The target is a Rho GTPase from Dictyostelium purpureum.

Target sequence: MSNNSDNNNNKYGDKVYYIKIVIVGDDGSGKTCLIYRLAENKFPQDYIPTIYGGYVGEFQFGPNKVQLAPWDTCGLEDQNKLRPLSYDHTNCFVLCFSISNRESFNRCLDFWYPEIQRFCPNTPIVLVGTKSDVYNNPNYVKEQLVTNSEGVEMANKIKAVQYIETSSLDNINIMKVFETASFLSIENLNSNNNKNKYNNNNKDVNMENNKRCIIN

Starting minibinder sequence: MSPRLKFEKEGAKIMLKILRENIGEKISEEKIKKELIERAKPLSEKYGIDIKDENILSFIIKLVNSLGFKGPEDEERYEEYMEKLEKVE

Predicted starting complex, target first:
Amino acid sequence: MSNNSDNNNNKYGDKVYYIKIVIVGDDGSGKTCLIYRLAENKFPQDYIPTIYGGYVGEFQFGPNKVQLAPWDTCGLEDQNKLRPLSYDHTNCFVLCFSISNRESFNRCLDFWYPEIQRFCPNTPIVLVGTKSDVYNNPNYVKEQLVTNSEGVEMANKIKAVQYIETSSLDNINIMKVFETASFLSIENLNSNNNKNKYNNNNKDVNMENNKRCIIN
Amino acid sequence: MSPRLKFEKEGAKIMLKILRENIGEKISEEKIKKELIERAKPLSEKYGIDIKDENILSFIIKLVNSLGFKGPEDEERYEEYMEKLEKVE
């Protein structure tokens, strides 16, 4: 059977990458459960990731060091002024909404994408619809759920590279989010590094500087 | 500028200073939190804001950790991080 971890290691060679993934979304968007399920799947009993402040952590993924920085709106205007400092050098955003919470879905376009675009306009976004198990739960009114096609359409509106639906309850696609975001982060990092070779021979030096997420 | 924003900025500066003072050493999250709380006591009195409020404490820690100041190679960026914090209005 295919072993995607082996293929991913071969794809990246011997290089060690330090990448930063920022996970954003409203309260109730499923970010916390996603992160905890990721940690449970990746680091079972004999390897404990370092987590600071309950949500920020570093994870080892193959040869790569991955920093996860989860953020939400806590409803405090002052934190909206400080939170973007944490976006510095972000290689990929994971933007979460809950399939069962349409407000969290609308906020992807109304709040989170504008903030990401303002501070990190060239950083890739993975859109994640959490709690996909609700599609099969008869207790939910289906007209109130965010549909797959709505999620795909939102991804197009915010120029997300990929839309992924997850279920922390059913442990569906949790690792796919992390693998996709890590891959995009490495591409983002390599694109920035290749700029130095082109700067010596290319008049587009200022355009390459605009691809980095630098908070200043 | 609100008192809460001023408090959070100053608290973040204190934590960054703690990290700088312990660069190259193993320091636990518990020790960092304890030192931050202790050093922030005058700030708590000045602004009437409790550093032990978990929403405030957790936010400061998360913010500073996300700046990526972790080892000796980052010491030269200390002033850069302090300036970024100071520029927030």
């Amino acid at each position: 059977m295919s072993n995607n971890s082996d293929n991913n290691n071969n794809k990246y060679g011997d290089k060690v990458y330090y990448i930063k993934i920022v996970i954003v979304g409203d309260d109730g968007s499923g970010k916390t459960c996603l992160i905890y399920r990721l940690a449970e799947n990746k680091f079972p009993q004999d390897y404990i990731p370092t987590i600071y402040g309950g949500y920020v952590g570093e994870f080892q993924f193959g040869p790569n060091k991955v920093q996860l920085a989860p953020w939400d709106t806590c409803g405090l205007e002052d934190q909206n002024k400080l939170r973007p400092l944490s976006y510095d050098h972000t290689n990929c955003f994971v933007l979460c909404f809950s399939i069962s919470n349409r407000e969290s879905f609308n906020r992807c376009l109304d709040f989170w994408y504008p903030e990401i675009q303002r501070f990190c306009p060239n950083t890739p976004i993975v859109l994640v619809g959490t709690k996909s198990d609700v599609y099969n739960n008869p207790n939910y009114v289906k007209e109130q759920l965010v549909t797959n096609s709505e999620g795909v359409e939102m991804a197009n509106k915010i120029k997300a590279v990929q839309y992924i639906e997850t279920s922390s309850l059913d442990n569906i696609n949790i690792m796919k989010v992390f693998e996709t975001a890590s891959f995009l982060s490495i591409e983002n990092l390599n694109s920035n590094n290749n700029k130095n070779k082109y700067n010596n021979n290319n008049k587009d030096v200022n355009m390459e500087n605009n691809k980095r997420c630098i908070i200043n | 500028m609100s008192p809460r924003l001023k408090f959070e900025k100053e608290g973040a500066k204190i934590m960054l200073k703690i990290l700088r003072e312990n660069i190259g050493e193993k320091i636990s999250e518990e020790k960092i939190k304890k030192e931050l709380i202790e050093r922030a006591k005058p700030l708590s009195e000045k602004y009437g804001i409790d550093i032990k409020d978990e929403n405030i404490l957790s936010f400061i820690i998360k913010l500073v950790n996300s700046l990526g100041f972790k080892g000796p190679e980052d010491e030269e960026r200390y002033e850069e991080y302090m300036e970024k914090l100071e520029k927030v209005e």

All structures and binding outcomes described here are computed predictions, and none has been measured.

## Mutant 1: F59E and L85A

The first mutant combines F59E and L85A. The predicted verdict is a large loss. Binder Phe59, on helix 3, rests against target Trp71, Gln79 and Leu82, whereas binder Leu85, on helix 4, only grazes the target's own Leu85. The mutant cannot be placed reliably on the target. Putting a charge on a largely hydrophobic patch is the likely cause, although the two mutations are not separated. The starting design remains the incumbent.

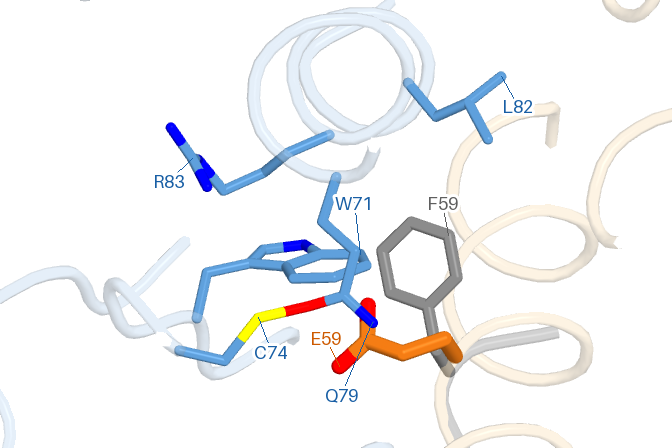
F59E overlaid on the earlier pose near target Trp71, Gln79 and Leu82, with the old side chain gray, the new one orange and target residues blue. Dashes in these pictures mark polar contacts in a single prediction; the text follows the consensus of the predictions, so the two can differ.

## Mutant 2: F59Y and L63M

With F59Y and L63M installed, the binder is expected to prove inferior. Both helix 3 positions keep their partners, including target Trp71 and Leu82, and the tyrosine adds a hydrogen bond to the backbone of target Gln79. However, binder Ser2 and Leu5 lose target Asp78, and binder Arg4 loses target Leu76. The new bond may not repay this loosening of the binder's N-terminus, and the pair is dropped.

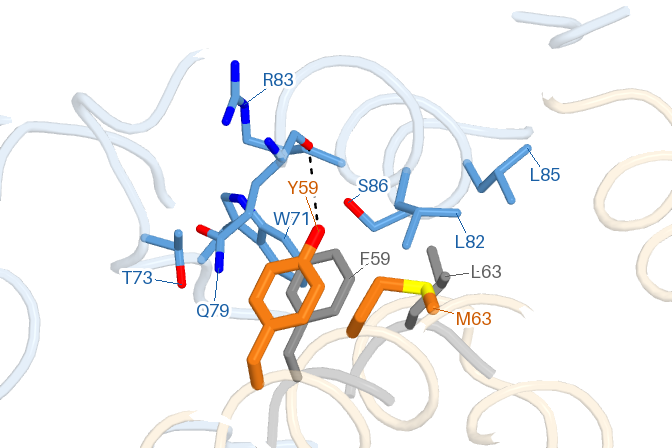
F59Y and L63M beside target Trp71, Gln79 and Leu82.

## Mutant 3: L5M

Once L5M is in the sequence, predicted affinity is about unchanged. On helix 1, binder Leu5 lies against target Asp78 and Leu82. Methionine keeps the leucine contact and trades the aspartate for target Lys81, while binder Ile61 loses target Tyr52. One hydrophobic side chain seems to serve about as well as the other, and the incumbent stays.

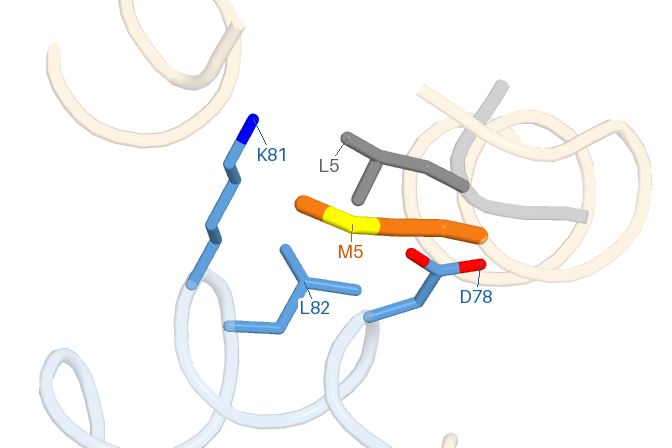
L5M beside target Asp78, Lys81 and Leu82.

## Mutant 4: K9E, S58R and E89K

Consider K9E, S58R and E89K. Together they badly hurt modelled binding. Binder position 9 skims target Leu82 before and after. On helix 3, binder Ser58 hardly reaches target Gly53, while arginine extends to target Tyr52. At the binder's C-terminus, lysine loses the backbone hydrogen bond that Glu89 makes with target Lys81. The whole binder shifts, but with three changes of charge at once, none can be singled out. All are discarded.

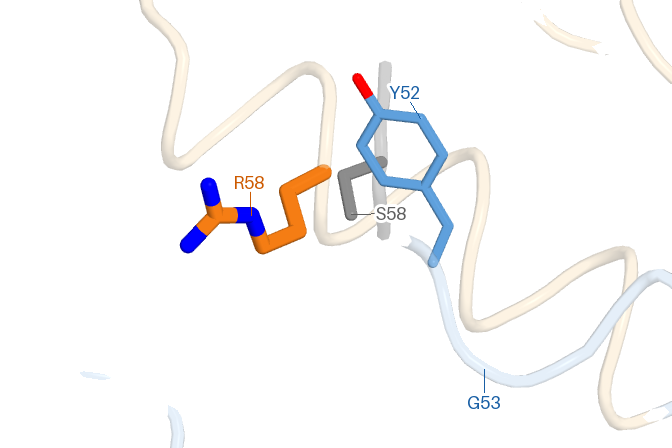
S58R beside target Tyr52 and Gly53.

## Mutant 5: S66M and E89N

For S66M with E89N, the computed verdict is a loss. Binder Asn89 preserves the backbone hydrogen bond with target Lys81. On helix 3, binder Met66 keeps target Ser86 and adds target Trp71 and Thr73, but gives up serine's backbone hydrogen bond with target Lys20. The site may prefer a small polar residue, though S66M is not tested alone. The incumbent stands.

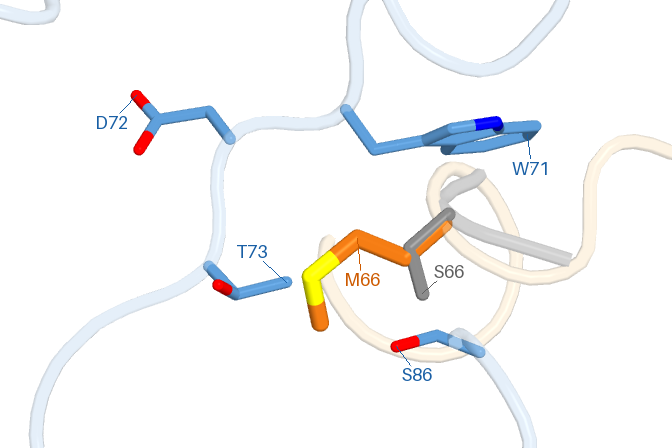
S66M near target Trp71, Thr73 and Ser86, with the old binder overlaid on the new pose.

## Mutant 6: N65A and K84N

With N65A and K84N installed, the binder is predicted to be superior. On helix 3, binder Asn65 only brushes target Tyr52, Val56 and Gln67. Alanine settles against that tyrosine and makes a backbone hydrogen bond with the glutamine, perhaps because its small size allows a closer approach. On helix 4, Asn84 exchanges lysine's salt bridge to target Asp88 and hydrogen bond to the backbone of target Ile215 for simple packing against that isoleucine.

Elsewhere, binder Glu29 and Ile61 gain target Tyr55 and binder Lys70 gains target Tyr18, while binder Ile61 leaves target Tyr52 and binder Ser66 leaves target Ser86. The credit belongs to the pair, and this mutant becomes the incumbent.

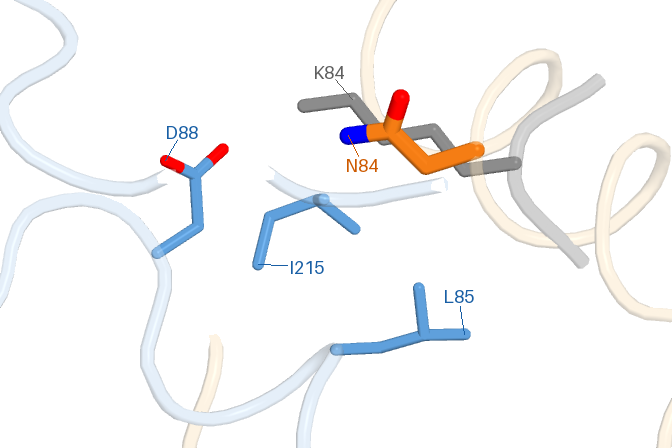
K84N beside target Leu85, Asp88 and Ile215.

## Mutant 7: E25K, S58K and N84R

Once E25K, S58K and N84R are in the sequence, expected affinity is lower. Binder position 25, in a loop, makes no lasting contact in either form, and binder Lys58 firms up a faint contact with target Tyr55. Binder Arg84 restores the salt bridge to target Asp88 but also approaches target Arg212. Repulsion there may offset the attraction, and the recently gained packing of binder Glu29 and Lys70 disappears. None of the three is kept.

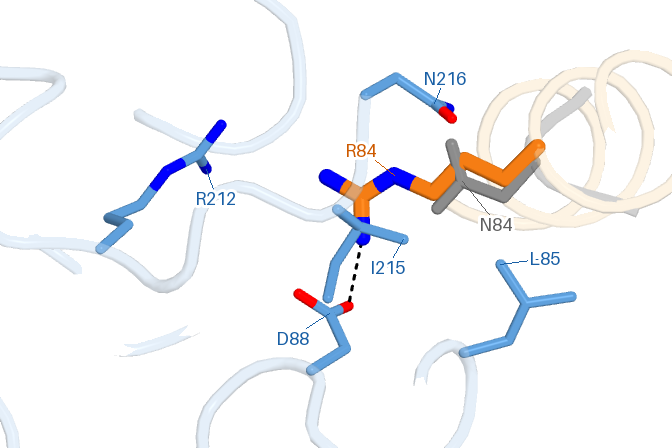
N84R among target Leu85, Asp88, Arg212 and Ile215.

## Mutant 8: E29L and E89Q

Now take E29L and E89Q. They hurt predicted binding. Binder Glu29, on helix 2, both lies against target Tyr55 and hydrogen bonds to it, whereas a leucine side chain can only do the former. Binder Gln89 loses the backbone hydrogen bond with target Lys81, and binder Lys70 leaves target Tyr18. Any of these losses could contribute, and the incumbent is retained.

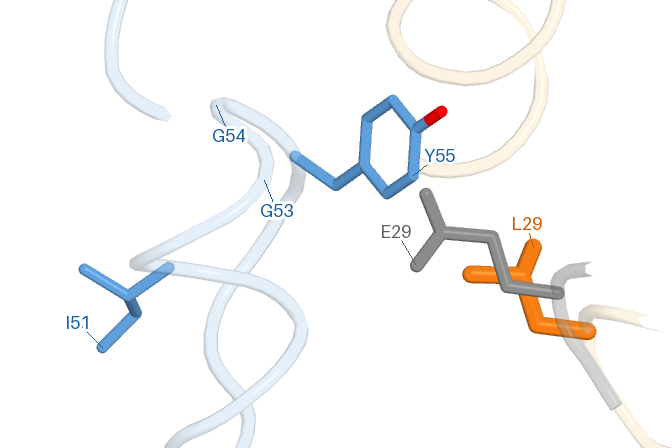
E29L beside target Ile51 and Tyr55.

## Mutant 9: I56T

I56T is assessed alone, and the predicted verdict is a gain. Binder Ile56, on helix 3, has no persistent contact with the target. Threonine just reaches target Gln79, and binder Arg4 gains packing against target Asp78. A smaller, polar residue may suit the neighboring glutamine, but such modest contacts do not fully explain the result. Thr56 joins Ala65 and Asn84 in the incumbent.

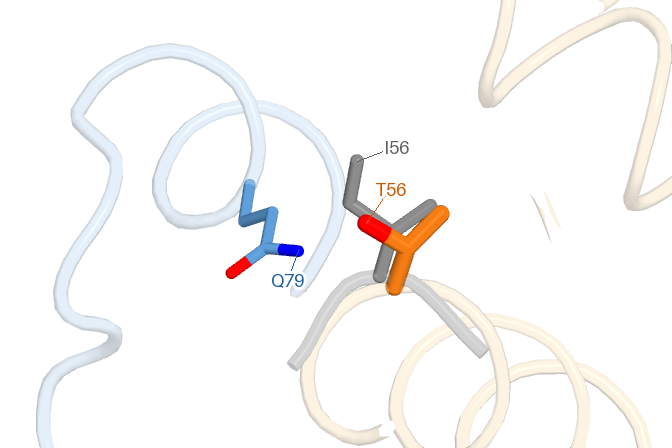
I56T beside target Gln79.

## Mutant 10: L5S and I14T

With L5S and I14T installed, the binder is expected to be far inferior. Binder Ser5 replaces leucine's packing against target Asp78 and Leu82 with a hydrogen bond to the aspartate's backbone. Binder Arg4, Ser58 and Phe59 lose target Leu76, Tyr55 and Cys74, respectively. Position 14, also on helix 1, has no stable target contact in either form, so any effect of threonine may act through the binder's own fold. The pair is rejected.

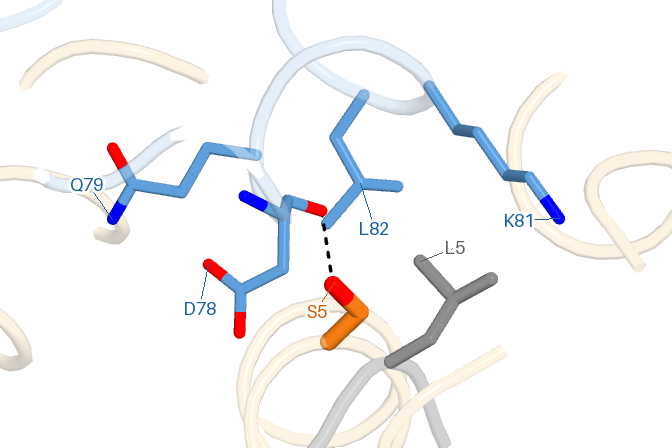
L5S beside target Asp78 and Leu82.

## Mutant 11: F59H

Once F59H is in the sequence, computed affinity is much lower. Binder Phe59 spans target Trp71, Cys74, Gln79 and Leu82, but histidine retains only the cysteine. The binder shifts, and its Arg4, Glu8 and Glu29 lose packing contacts. This single mutation isolates position 59 and suggests that a smaller, more polar ring cannot cover the hydrophobic patch. Phenylalanine stays.

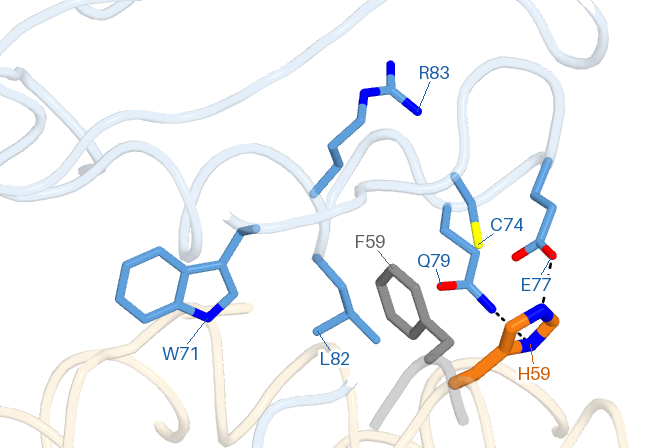
F59H among target Trp71, Cys74, Gln79 and Leu82.

## Mutant 12: L5S, A12I and V88L

Consider L5S, A12I and V88L. Together they help predicted binding. Binder Ser5 hydrogen bonds to target Asp78, and Ile12, further along helix 1, lightly touches target Leu85. In the binder's C-terminal loop, Leu88 keeps valine's contact with target Leu85 but exchanges target Lys81 and Leu82 for Asn216. Binder Leu63 moves from target Leu82 to Leu85 and Ser86, binder Asn55 gains a hydrogen bond to target Gln79, and binder Glu80 no longer sits near the like charge of target Asp88.

All three mutations enter the incumbent. L5S also appears in mutant 10, which shows why a mutation cannot be judged from the fate of one combination.

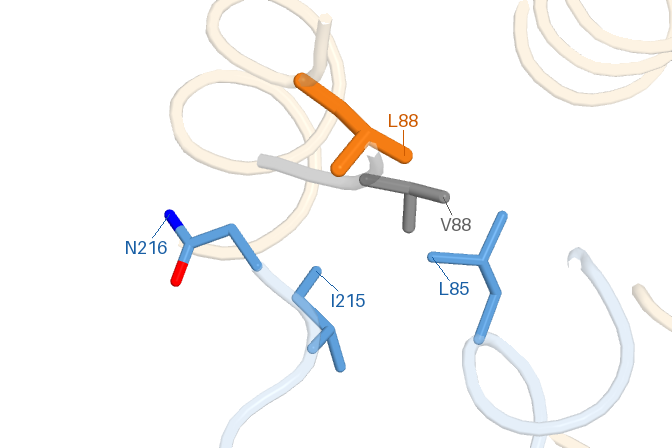
V88L near target Leu85, Ile215 and Asn216, with the old binder overlaid on the new pose.

## Mutant 13: S5A and E29P

For S5A with E29P, the modelled verdict is neutral. Binder Ala5 rests against target Asp78 instead of hydrogen bonding to it. Binder Pro29 gives up the hydrogen bond to target Tyr55 and meets target Ile51, while binder Arg4 loses target Asp78. New packing may roughly balance what is lost, so neither hydrogen bond appears indispensable. The incumbent is unchanged.

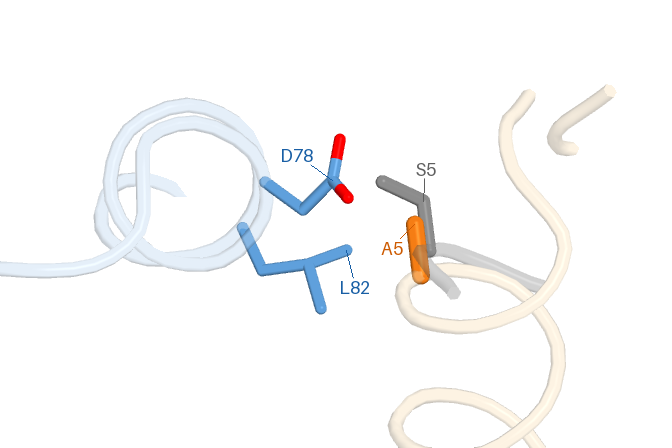
S5A beside target Asp78 and Leu82.

## Mutant 14: S28Y

With S28Y installed, the binder is predicted to prove far inferior. Binder Ser28 lies in a loop with no regular target contact, and tyrosine only grazes target Ile51. Binder Ser5 loses its hydrogen bond to target Asp78, while binder Glu80 gains a salt bridge with target Arg212. These contacts do not account for so large a loss. Serine just before helix 2 might stabilize the start of that helix, and it is retained.

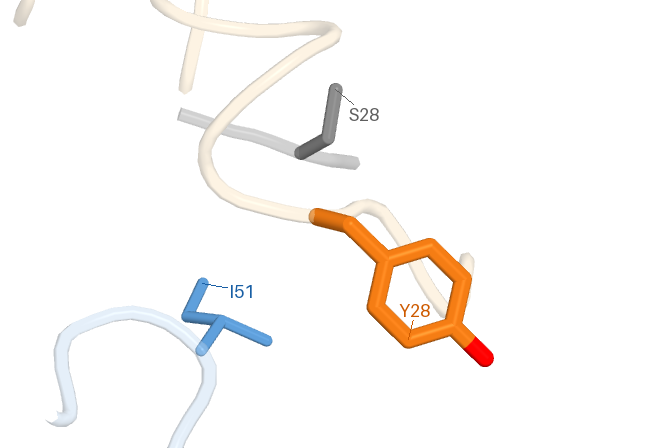
S28Y beside target Ile51.

## Mutant 15: F59V and I61S

Once F59V and I61S are in the sequence, predicted affinity is much lower. Of phenylalanine's broad contact, binder Val59 keeps only a faint touch on target Trp71. Binder Ser61 holds target Tyr52 but loses Tyr55, and binder Glu8 releases target Gln79. Valine is hydrophobic but probably too short, although I61S may share the blame. Neither mutation is kept.

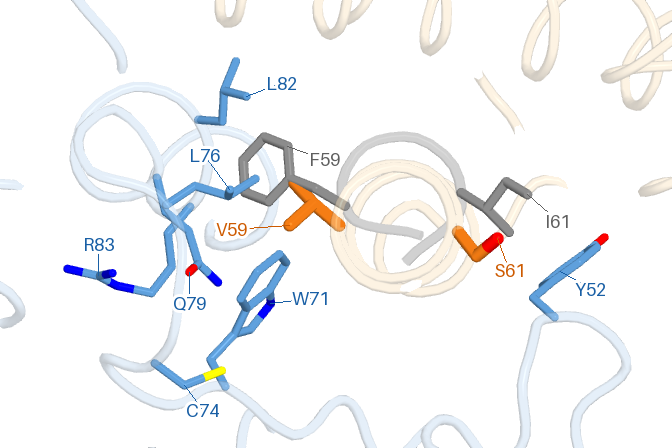
F59V and I61S among target Tyr52, Trp71, Gln79 and Leu82.

## What the target wants

The best design overall is mutant 12, which carries L5S, A12I, I56T, N65A, K84N and V88L. It is predicted to bind far better than the starting design, and its interface is modelled with confidence.

Final sequence: MSPRSKFEKEGIKIMLKILRENIGEKISEEKIKKELIERAKPLSEKYGIDIKDENTLSFIIKLVASLGFKGPEDEERYEEYMENLEKLE

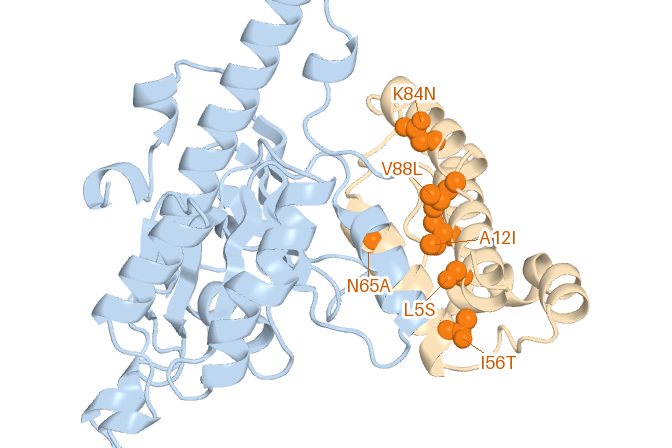
The final complex, with the target pale blue, the binder pale orange and side chains that differ from the start shown as orange spheres.

The predictions favor an interface built around binder helix 3, with Phe59 covering target Trp71, Cys74, Gln79 and Leu82. Histidine there is strongly disfavored, and glutamate, valine and tyrosine each appear in losing combinations. Nearby, the favored design has hydrophobic Ile61 against target Tyr52 and Tyr55, and Leu63 against target Trp71, Leu85 and Ser86. Its small Ala65 and Ser66 make backbone hydrogen bonds with target Gln67 and Lys20. Threonine at binder position 56 is the only predicted gain traced to a single mutation.

Toward the binder's C-terminus, the predictions favor neutral Asn84 against target Ile215 and hydrophobic Leu88 against target Leu85, which binder Ile12 also approaches, though each is supported only in combination. Binder position 5, beside target Asp78, appears to tolerate several side chains.

The predictions argue against tyrosine at binder position 28. More tentatively, since these changes come only in groups, they disfavor threonine at 14, a positive charge at 58 and replacing Glu89. An added hydrogen bond or salt bridge does not guarantee better predicted binding, so each must be weighed against the contacts lost elsewhere.